# Mutating an antibody Fv against a DUF2019 domain-containing protein

The target is a DUF2019 domain-containing protein from Bacillales.

Target sequence: MKNDELIEEYVSLIIEQGKAFEDANDKLNNKLDSRAEKIFEKISKSNQLKKMIMYLNHENDYVKFAVASKVYSFEPELSKEALKKVADGDSLLKMVVEITLNEINN

Starting Fv, with VH and VL each numbered sequentially: VH: QVQLVESGGGVVQPGRSLRLSCAASGFTFSRNGFHWVRQAPGKGLEWVALIRNDGSNKYYADSVKGRFTISRDNSKNTVYLQVNTLRAEDTALYYCARDPGFGGVSIQLLLPYWGQGTLVTVSS VL: QSVLTQPPSVSAAPGQMVTISCSGSSSIFGSSSVSWYQHLPGTAPKLLIYDDKKRRSGIPDRFSGSKSGTSVTLGITGLQTGDEADYYCGTYDRSLNKGVFGGGTKLTVL

Here is the predicted structure of the unmutated complex.
């Protein structure tokens, strides 16, 4: 699978996982999480983490959160900005993000 | 399949200690938070402790703070609860519960997966 | 004492409806949502409702949640004898990062 296709597969899995999370479909959530992490390992091993930075501006809040978690160590300010947009939204995820921001900011 | 198996319970005298274990399988352990929840005989559920996926953010109920320590070993896919200075009121069935959240962080007491529990009896 | 208050028991006949209330302070309910658990003896608790009123996947729609002010309510319609259980509300105090359960409600199906 080409490298750009790996990131798009990751994003697609995260969007689907977000829906499973909102539906409390815990079996599907777990399966999708495992698949997404395997794809992320391939992205990381191919040295493409920096290409994920552009997905901090993705329209889907779950993609913003997932990508922010992966790139935070080298793009903390852009990641915080993306997380704040999720926290200002109406998704179930906004509450997860509020806790996450509190724990990283103190 | 997601499984959580608690162990380490038993009958002990007041003032003694136990180490409870929760062996986990069927998911990416390091991406999940975990809770301990207990139920004393004839009582309701009582939340006891939480450990985040990072292992360093830990939280406790006031009733156990200073006596209990939650920890995790990601290499063994195991969560621990060190229960020290046990009192009669600590007698309970102790459940381990997985907090899947999203990215290992939960916003509510959202616990879809539980073990079957391990019994701690504090008796003289 | 639990900071979440539930009636200790409720009862109704098969086919009827019950509601189970869970009340708390405005400080807890202003920042946190409620989950509902069914606990049958000899089994682990089972998550039914999250985010005050959303059903977990696979839970029948005769289970419902609602919220009004500092109170949330679990509704069960079409009662079956298998619904006889203890029911707990639970919330997460996000400011303290602590979980809290209500005292529980024993449902008897007569």

Every structure and binding effect described here is computed rather than measured.

## Round 1: VH Gly26→Met and Phe102→Ile

With Gly26→Met in CDR-H1 and Phe102→Ile in CDR-H3, the design ranks lower than the starting baseline. Originally, the VH Gly26 backbone hydrogen-bonds to target Asn30, while VH Phe102 nestles among target Gln17, Phe21, Tyr62, Phe65 and Leu93. The variant cannot be placed reliably. Isoleucine may fill that aromatic pocket poorly, but either mutation could be responsible.

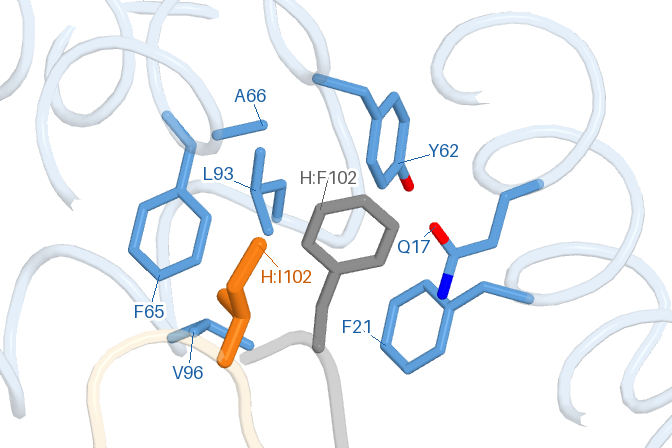
VH Phe102→Ile overlaid on the earlier pose, with the old side chain gray, the new one orange, and target residues including Phe21, Tyr62 and Phe65 blue. In every panel, a dashed line is a polar contact in that particular model; the discussion ignores those that don't recur across predictions.

## Round 2: VH Ser106→Arg and Ile107→Thr

The CDR-H3 pair Ser106→Arg and Ile107→Thr gives a predicted loss and is dropped. In the baseline, VH Ser106 grazes target Ile99, and VH Ile107 lies against target Leu92, Met95 and Val96. No dependable pose emerges, although added charge and polarity plausibly suit this hydrophobic surface badly.

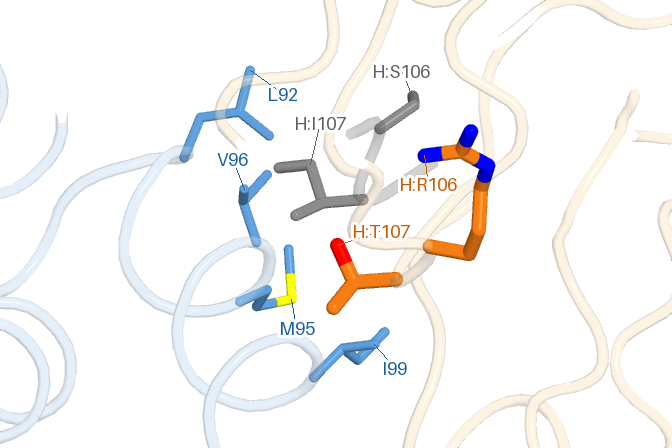
VH Ser106→Arg and Ile107→Thr beside target Leu92, Met95, Val96 and Ile99.

## Round 3: VH Thr28→Tyr, Phe102→Val and Val105→His

Combining Thr28→Tyr in CDR-H1 with Phe102→Val and Val105→His in CDR-H3 ranks lower, so the baseline stands. VH Thr28 had only skimmed the target, whereas VH Val105 rested on target Val96 and Ile99. The new binding mode is uncertain. Losing the VH Phe102 ring is again a suspect, though not isolated.

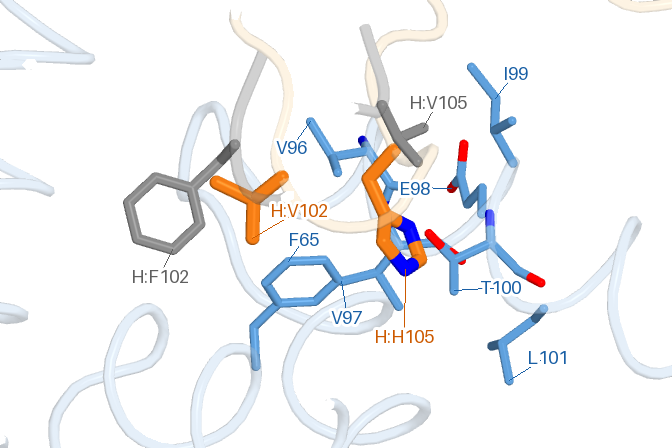
VH Phe102→Val and Val105→His overlaid on the earlier pose, near target Phe65, Val96 and Ile99.

## Round 4: VH Asn57→Phe and Pro100→Tyr

With Asn57→Phe in CDR-H2 and Pro100→Tyr in CDR-H3, the modelled interface improves, and both enter the baseline. VH Phe57 leans on target Glu103, as asparagine did. Where proline made no lasting contact, VH Tyr100 meets target Phe21, Ala24 and Asp26 and hydrogen-bonds to Asn29 and the Ala20 backbone. This new foothold probably explains the gain, despite VL Tyr50 no longer resting on target Asp23.

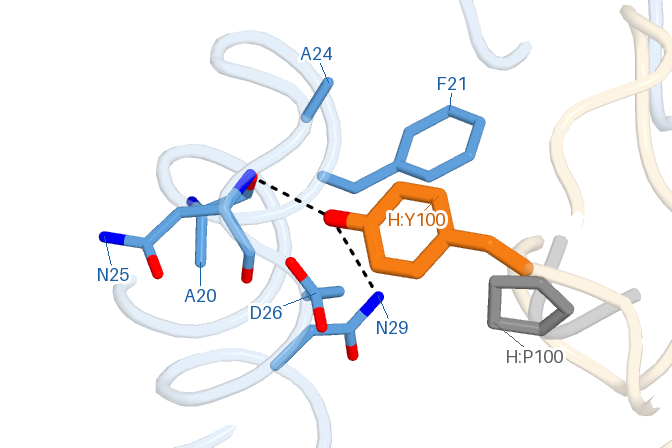
VH Pro100→Tyr with target Ala20, Phe21, Ala24, Asp26 and Asn29.

## Round 5: VH Phe27→Asn and Arg52→Ile

Phe27→Asn in CDR-H1 and Arg52→Ile in CDR-H2 bring a large predicted loss and are discarded. Isoleucine cannot keep the salt bridge from VH Arg52 to target Glu103. VH Phe27 hardly reached target Asn30, but its ring may support its own loop. Without a trustworthy pose, the cause stays open.

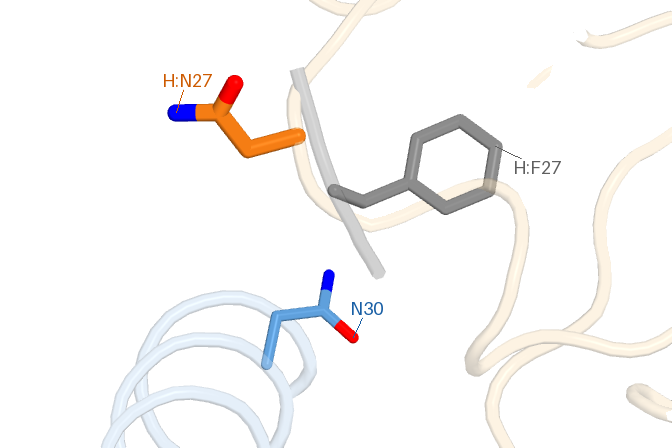
VH Phe27→Asn near target Asn30.

## Round 6: VH Arg52→His, Phe57→Ile and Tyr59→Ala

The CDR-H2 mutations Arg52→His, Phe57→Ile and Tyr59→Ala leave the ranking about level and are not kept. VH His52 gives up the salt bridge to target Glu103, VH Ile57 still touches that glutamate, and VH position 59 has no steady partner either way. The bridge thus looks dispensable, shifting suspicion in round 5 toward VH Phe27→Asn.

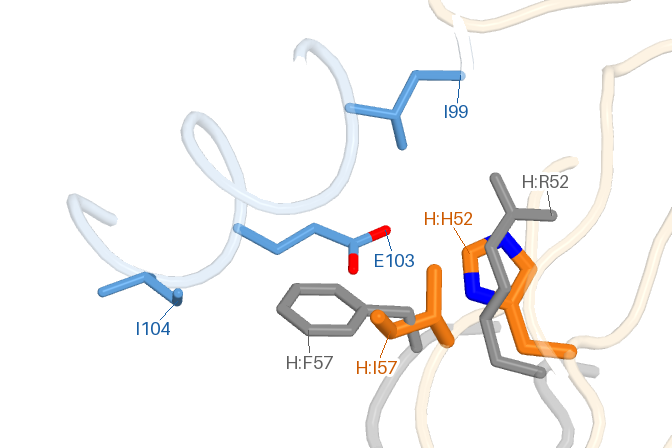
VH Arg52→His and Phe57→Ile near target Ile99 and Glu103.

## Round 7: VH Phe57→Arg and Tyr100→Trp, VL Arg94→Leu

Together, VH Phe57→Arg, VH Tyr100→Trp and VL Arg94→Leu in CDR-L3 make little predicted difference, and the baseline holds. VH Arg57 hydrogen-bonds to the target's Glu103 backbone, and VL Leu94 settles onto target Ile99. VH Trp100 keeps target Phe21 and Ala24 but loses tyrosine's hydrogen bonds. Gains and losses may be cancelling.

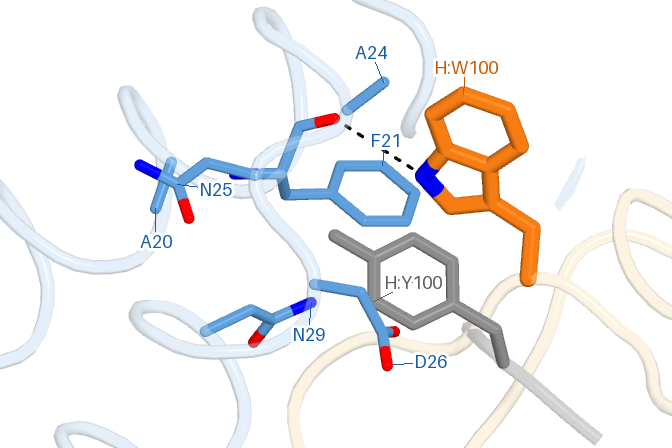
VH Tyr100→Trp with target Ala20, Phe21, Ala24 and Asn29.

## Round 8: VH Gly101→Ser

Carrying Gly101→Ser in CDR-H3, the Fv is predicted to bind more tightly and becomes the baseline. Both residues hydrogen-bond through their backbone to target Asn29, so the contacts do not explain this. Serine may restrict a flexible loop.

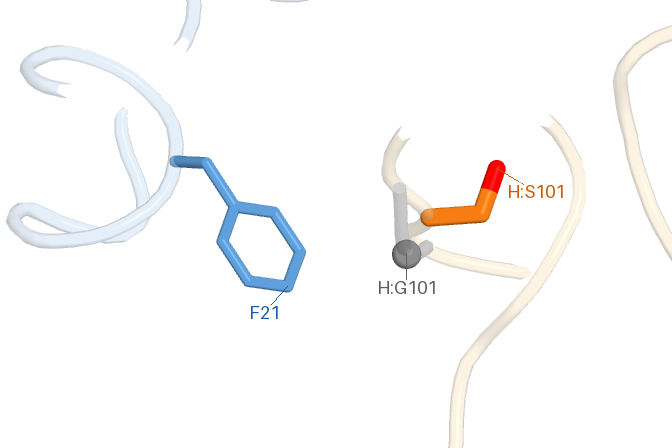
VH Gly101→Ser beside target Phe21.

## Round 9: VH Gln108→Pro and VL Arg94→Leu

Pairing VH Gln108→Pro in CDR-H3 with VL Arg94→Leu ranks higher, and both carry forward. VH Pro108 reaches target Ile99, where glutamine had no stable partner. VL Leu94 covers target Met95 and Ile99, where arginine covered only Met95. Matching this hydrophobic helix face with nonpolar side chains seems to outweigh contacts lost between VH Arg31 and target Asp33, and between VH Ile107 and target Met95.

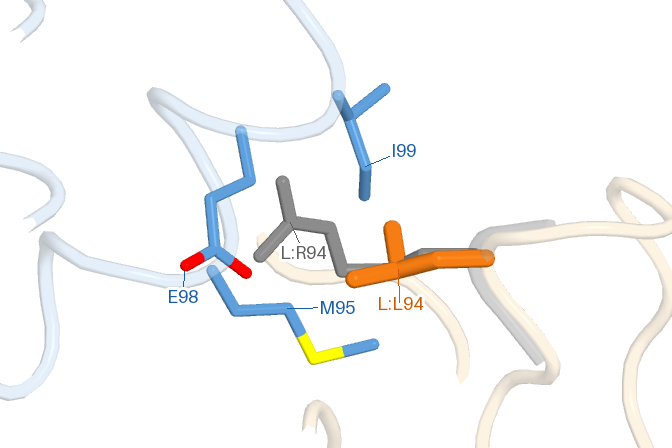
VL Arg94→Leu near target Met95, Glu98 and Ile99, with the old binder overlaid on the new pose.

## Round 10: VH Ser101→Asp and VL Leu94→Val

With VH Ser101→Asp and VL Leu94→Val, the modelled interface deteriorates sharply, and neither is retained. VH Asp101 keeps the backbone bond to target Asn29, and VL Val94 touches target Glu98 besides Met95 and Ile99. Those contacts hardly explain the drop. Elsewhere, VH Arg31 stops leaning on target Glu37, and VH Phe102 on target Ile14. Perhaps the new carboxylate is unwelcome near the target's acidic Asp26 and Asp33.

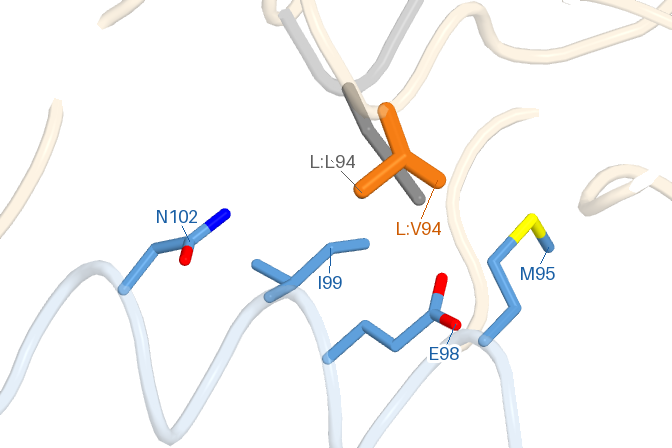
VL Leu94→Val with target Met95, Glu98 and Ile99.

## Round 11: VH Val105→Ala

Val105→Ala in CDR-H3 yields a predicted gain and joins the baseline. Valine touched target Phe65 and Val96, whereas alanine retains only Phe65. Less contact is no obvious advantage, but removing a branched side chain may let the loop seat more comfortably.

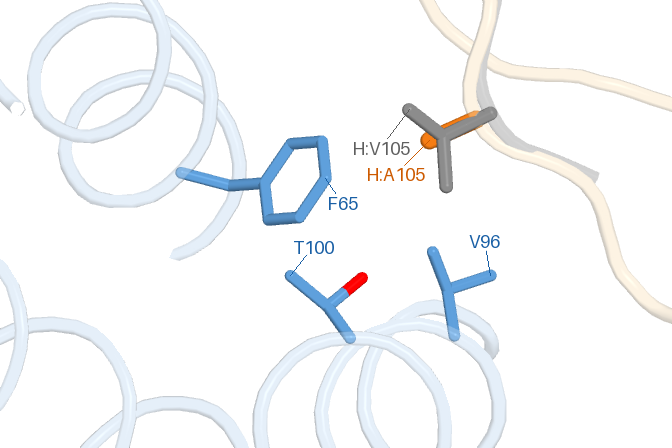
VH Val105→Ala beside target Phe65, Val96 and Thr100.

## Round 12: VH Phe27→Thr and Ile107→Trp

The variant with Phe27→Thr and Ile107→Trp is predicted to bind more weakly and is set aside. VH position 27 has no steady target contact before or after. VH Trp107 keeps target Phe21 and Leu92 but trades Val96 for Met95. Target Asp26 switches its salt bridge from VH Arg98 to VL Arg56, and VH Arg31 approaches the similarly charged target Lys70. The bulky indole, or a loosened CDR-H1, may shift the fit.

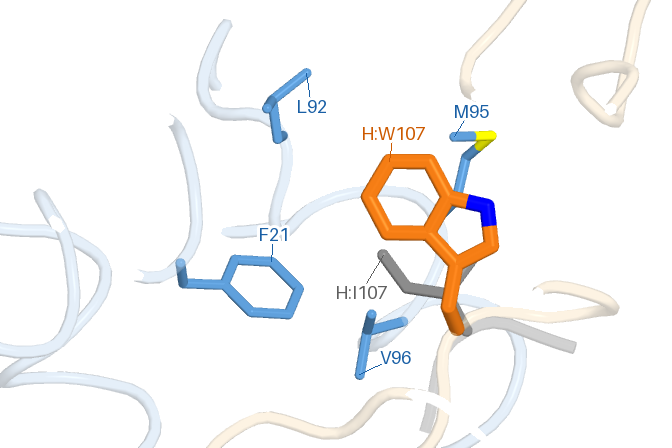
VH Ile107→Trp among target Phe21, Leu92, Met95 and Val96.

## Round 13: VH Gly103→Ser

Gly103→Ser in CDR-H3 ranks lower, so glycine stays. Glycine brushed target Gln17 and Asp33, and serine adds only glancing contact with Phe65 and Ala66, while VH Arg31 again nears target Lys70. The short side chain may partly bury its hydroxyl without reaching a partner.

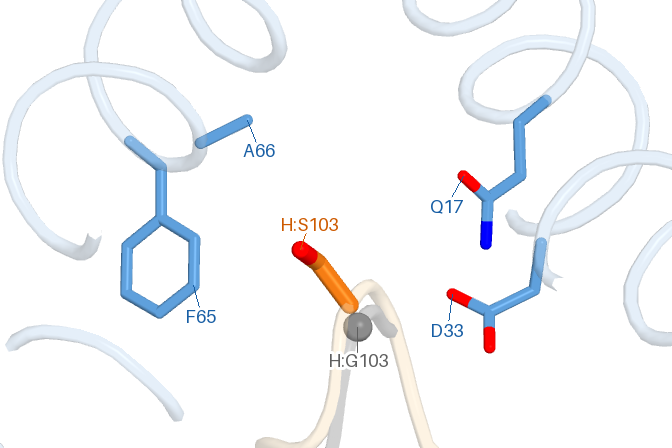
VH Gly103→Ser near target Gln17, Asp33, Phe65 and Ala66.

## Round 14: VL Ser31→Lys

After Ser31→Lys in CDR-L1, predicted binding is essentially unchanged, as is the baseline. Lysine replaces faint contacts to target Met95 and Glu98 with a salt bridge to Glu98. The cost of desolvating and ordering it may offset the attraction.

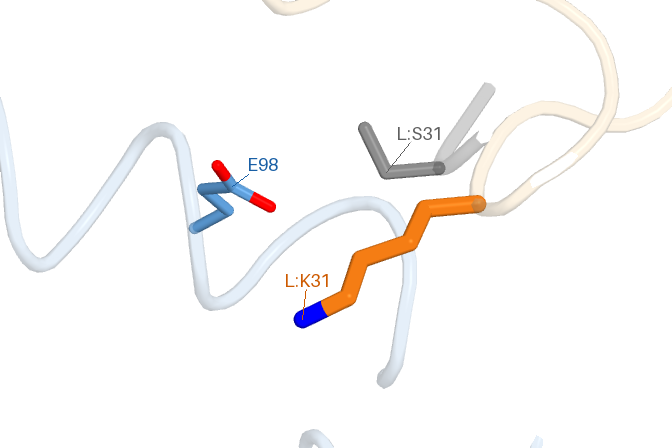
VL Ser31→Lys beside target Glu98.

## Round 15: VH Tyr100→Trp and Pro108→Ile, VL Ser33→Leu

VH Tyr100→Trp, VH Pro108→Ile and VL Ser33→Leu in CDR-L1 produce a predicted loss and are left behind. VH Trp100 spreads further and hydrogen-bonds to target Asn29, but forfeits tyrosine's bonds to the target backbone at Ala20 and Phe21. VH Ile108 loses target Ile99, VL Leu33 sits more loosely on target Met95, and the bridge from VH Arg98 to target Asp26 breaks. Any of these could contribute.

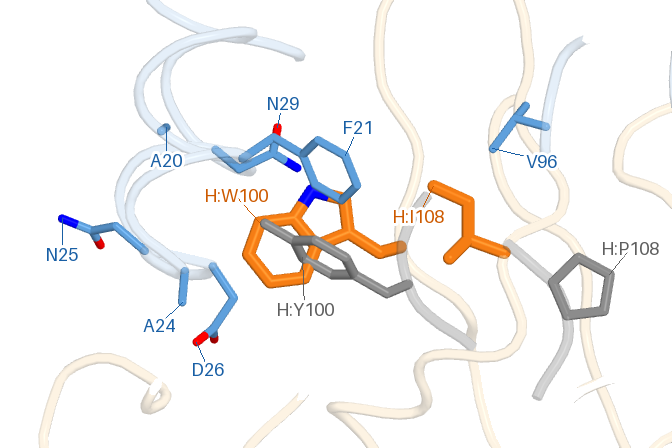
VH Tyr100→Trp and Pro108→Ile with target Ala20, Phe21, Asn29 and Val96.

## Round 16: VH Asn32→His, Gly103→Gln and Ser106→Ala

With Asn32→His in CDR-H1 and Gly103→Gln and Ser106→Ala in CDR-H3, the modelled interface improves, and all are kept. VH His32 gains a hydrogen bond to target Asn30, while VH Ala106, like serine, just grazes target Val96. VH Gln103 lies against target Ile14 and Ala66 and hydrogen-bonds to Gln17 and Asp33. Glutamine apparently reaches partners that serine could not in round 13, although its contribution is not isolated.

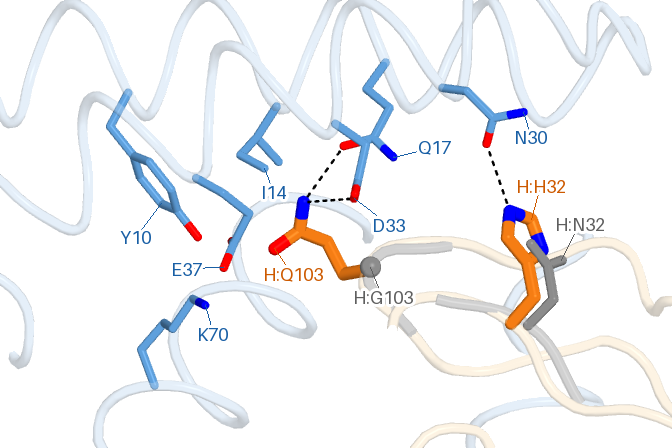
VH Gly103→Gln and Asn32→His with target Ile14, Gln17, Asn30 and Asp33.

## The final design

The round 16 design is the best overall, ranking far higher than the start with a confidently predicted interface. It carries VH His32, Phe57, Tyr100, Ser101, Gln103, Ala105, Ala106 and Pro108, plus VL Leu94.

Final sequence: VH: QVQLVESGGGVVQPGRSLRLSCAASGFTFSRHGFHWVRQAPGKGLEWVALIRNDGSFKYYADSVKGRFTISRDNSKNTVYLQVNTLRAEDTALYYCARDYSFQGAAIPLLLPYWGQGTLVTVSS VL: QSVLTQPPSVSAAPGQMVTISCSGSSSIFGSSSVSWYQHLPGTAPKLLIYDDKKRRSGIPDRFSGSKSGTSVTLGITGLQTGDEADYYCGTYDLSLNKGVFGGGTKLTVL

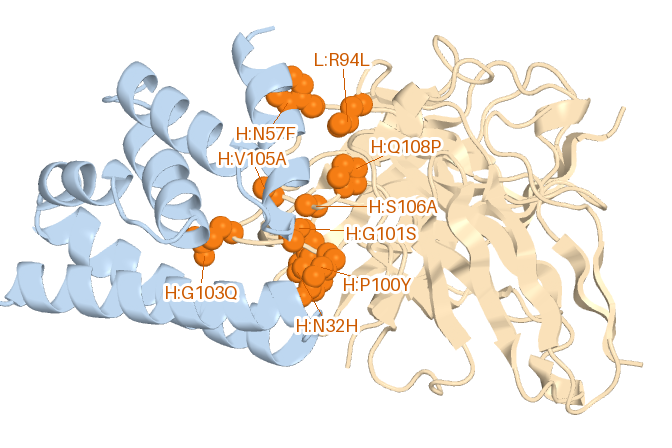
The final complex, with the target pale blue, the binder pale orange and side chains that differ from the start as orange spheres.

## What this target wants from a binder

The predictions favor an interface carried by CDR-H3. VH Phe102 supplies a ring for the pocket lined by target Phe21, Tyr62 and Phe65, VH Tyr100 pairs a ring with hydrogen bonds to the target backbone, and VH Gln103 offers a long polar reach toward target Gln17 and Asp33. Single mutations support serine at VH 101 and alanine at VH 105.

Along target Leu92, Met95 and Ile99, the models prefer moderately sized nonpolar residues: VH Ile107, VH Pro108 and VL Leu94. VH Arg31 and Arg98 complement the target's acidic Asp33, Glu37 and Asp26, whereas salt bridges to target Glu98 or Glu103 appear to add little.

Serine at VH 103 is disfavored on its own. Less certainly, because they came in combinations, the predictions argue against replacing VH Phe27 or Phe102, putting an acid at VH 101, or making VH 107 polar or very bulky.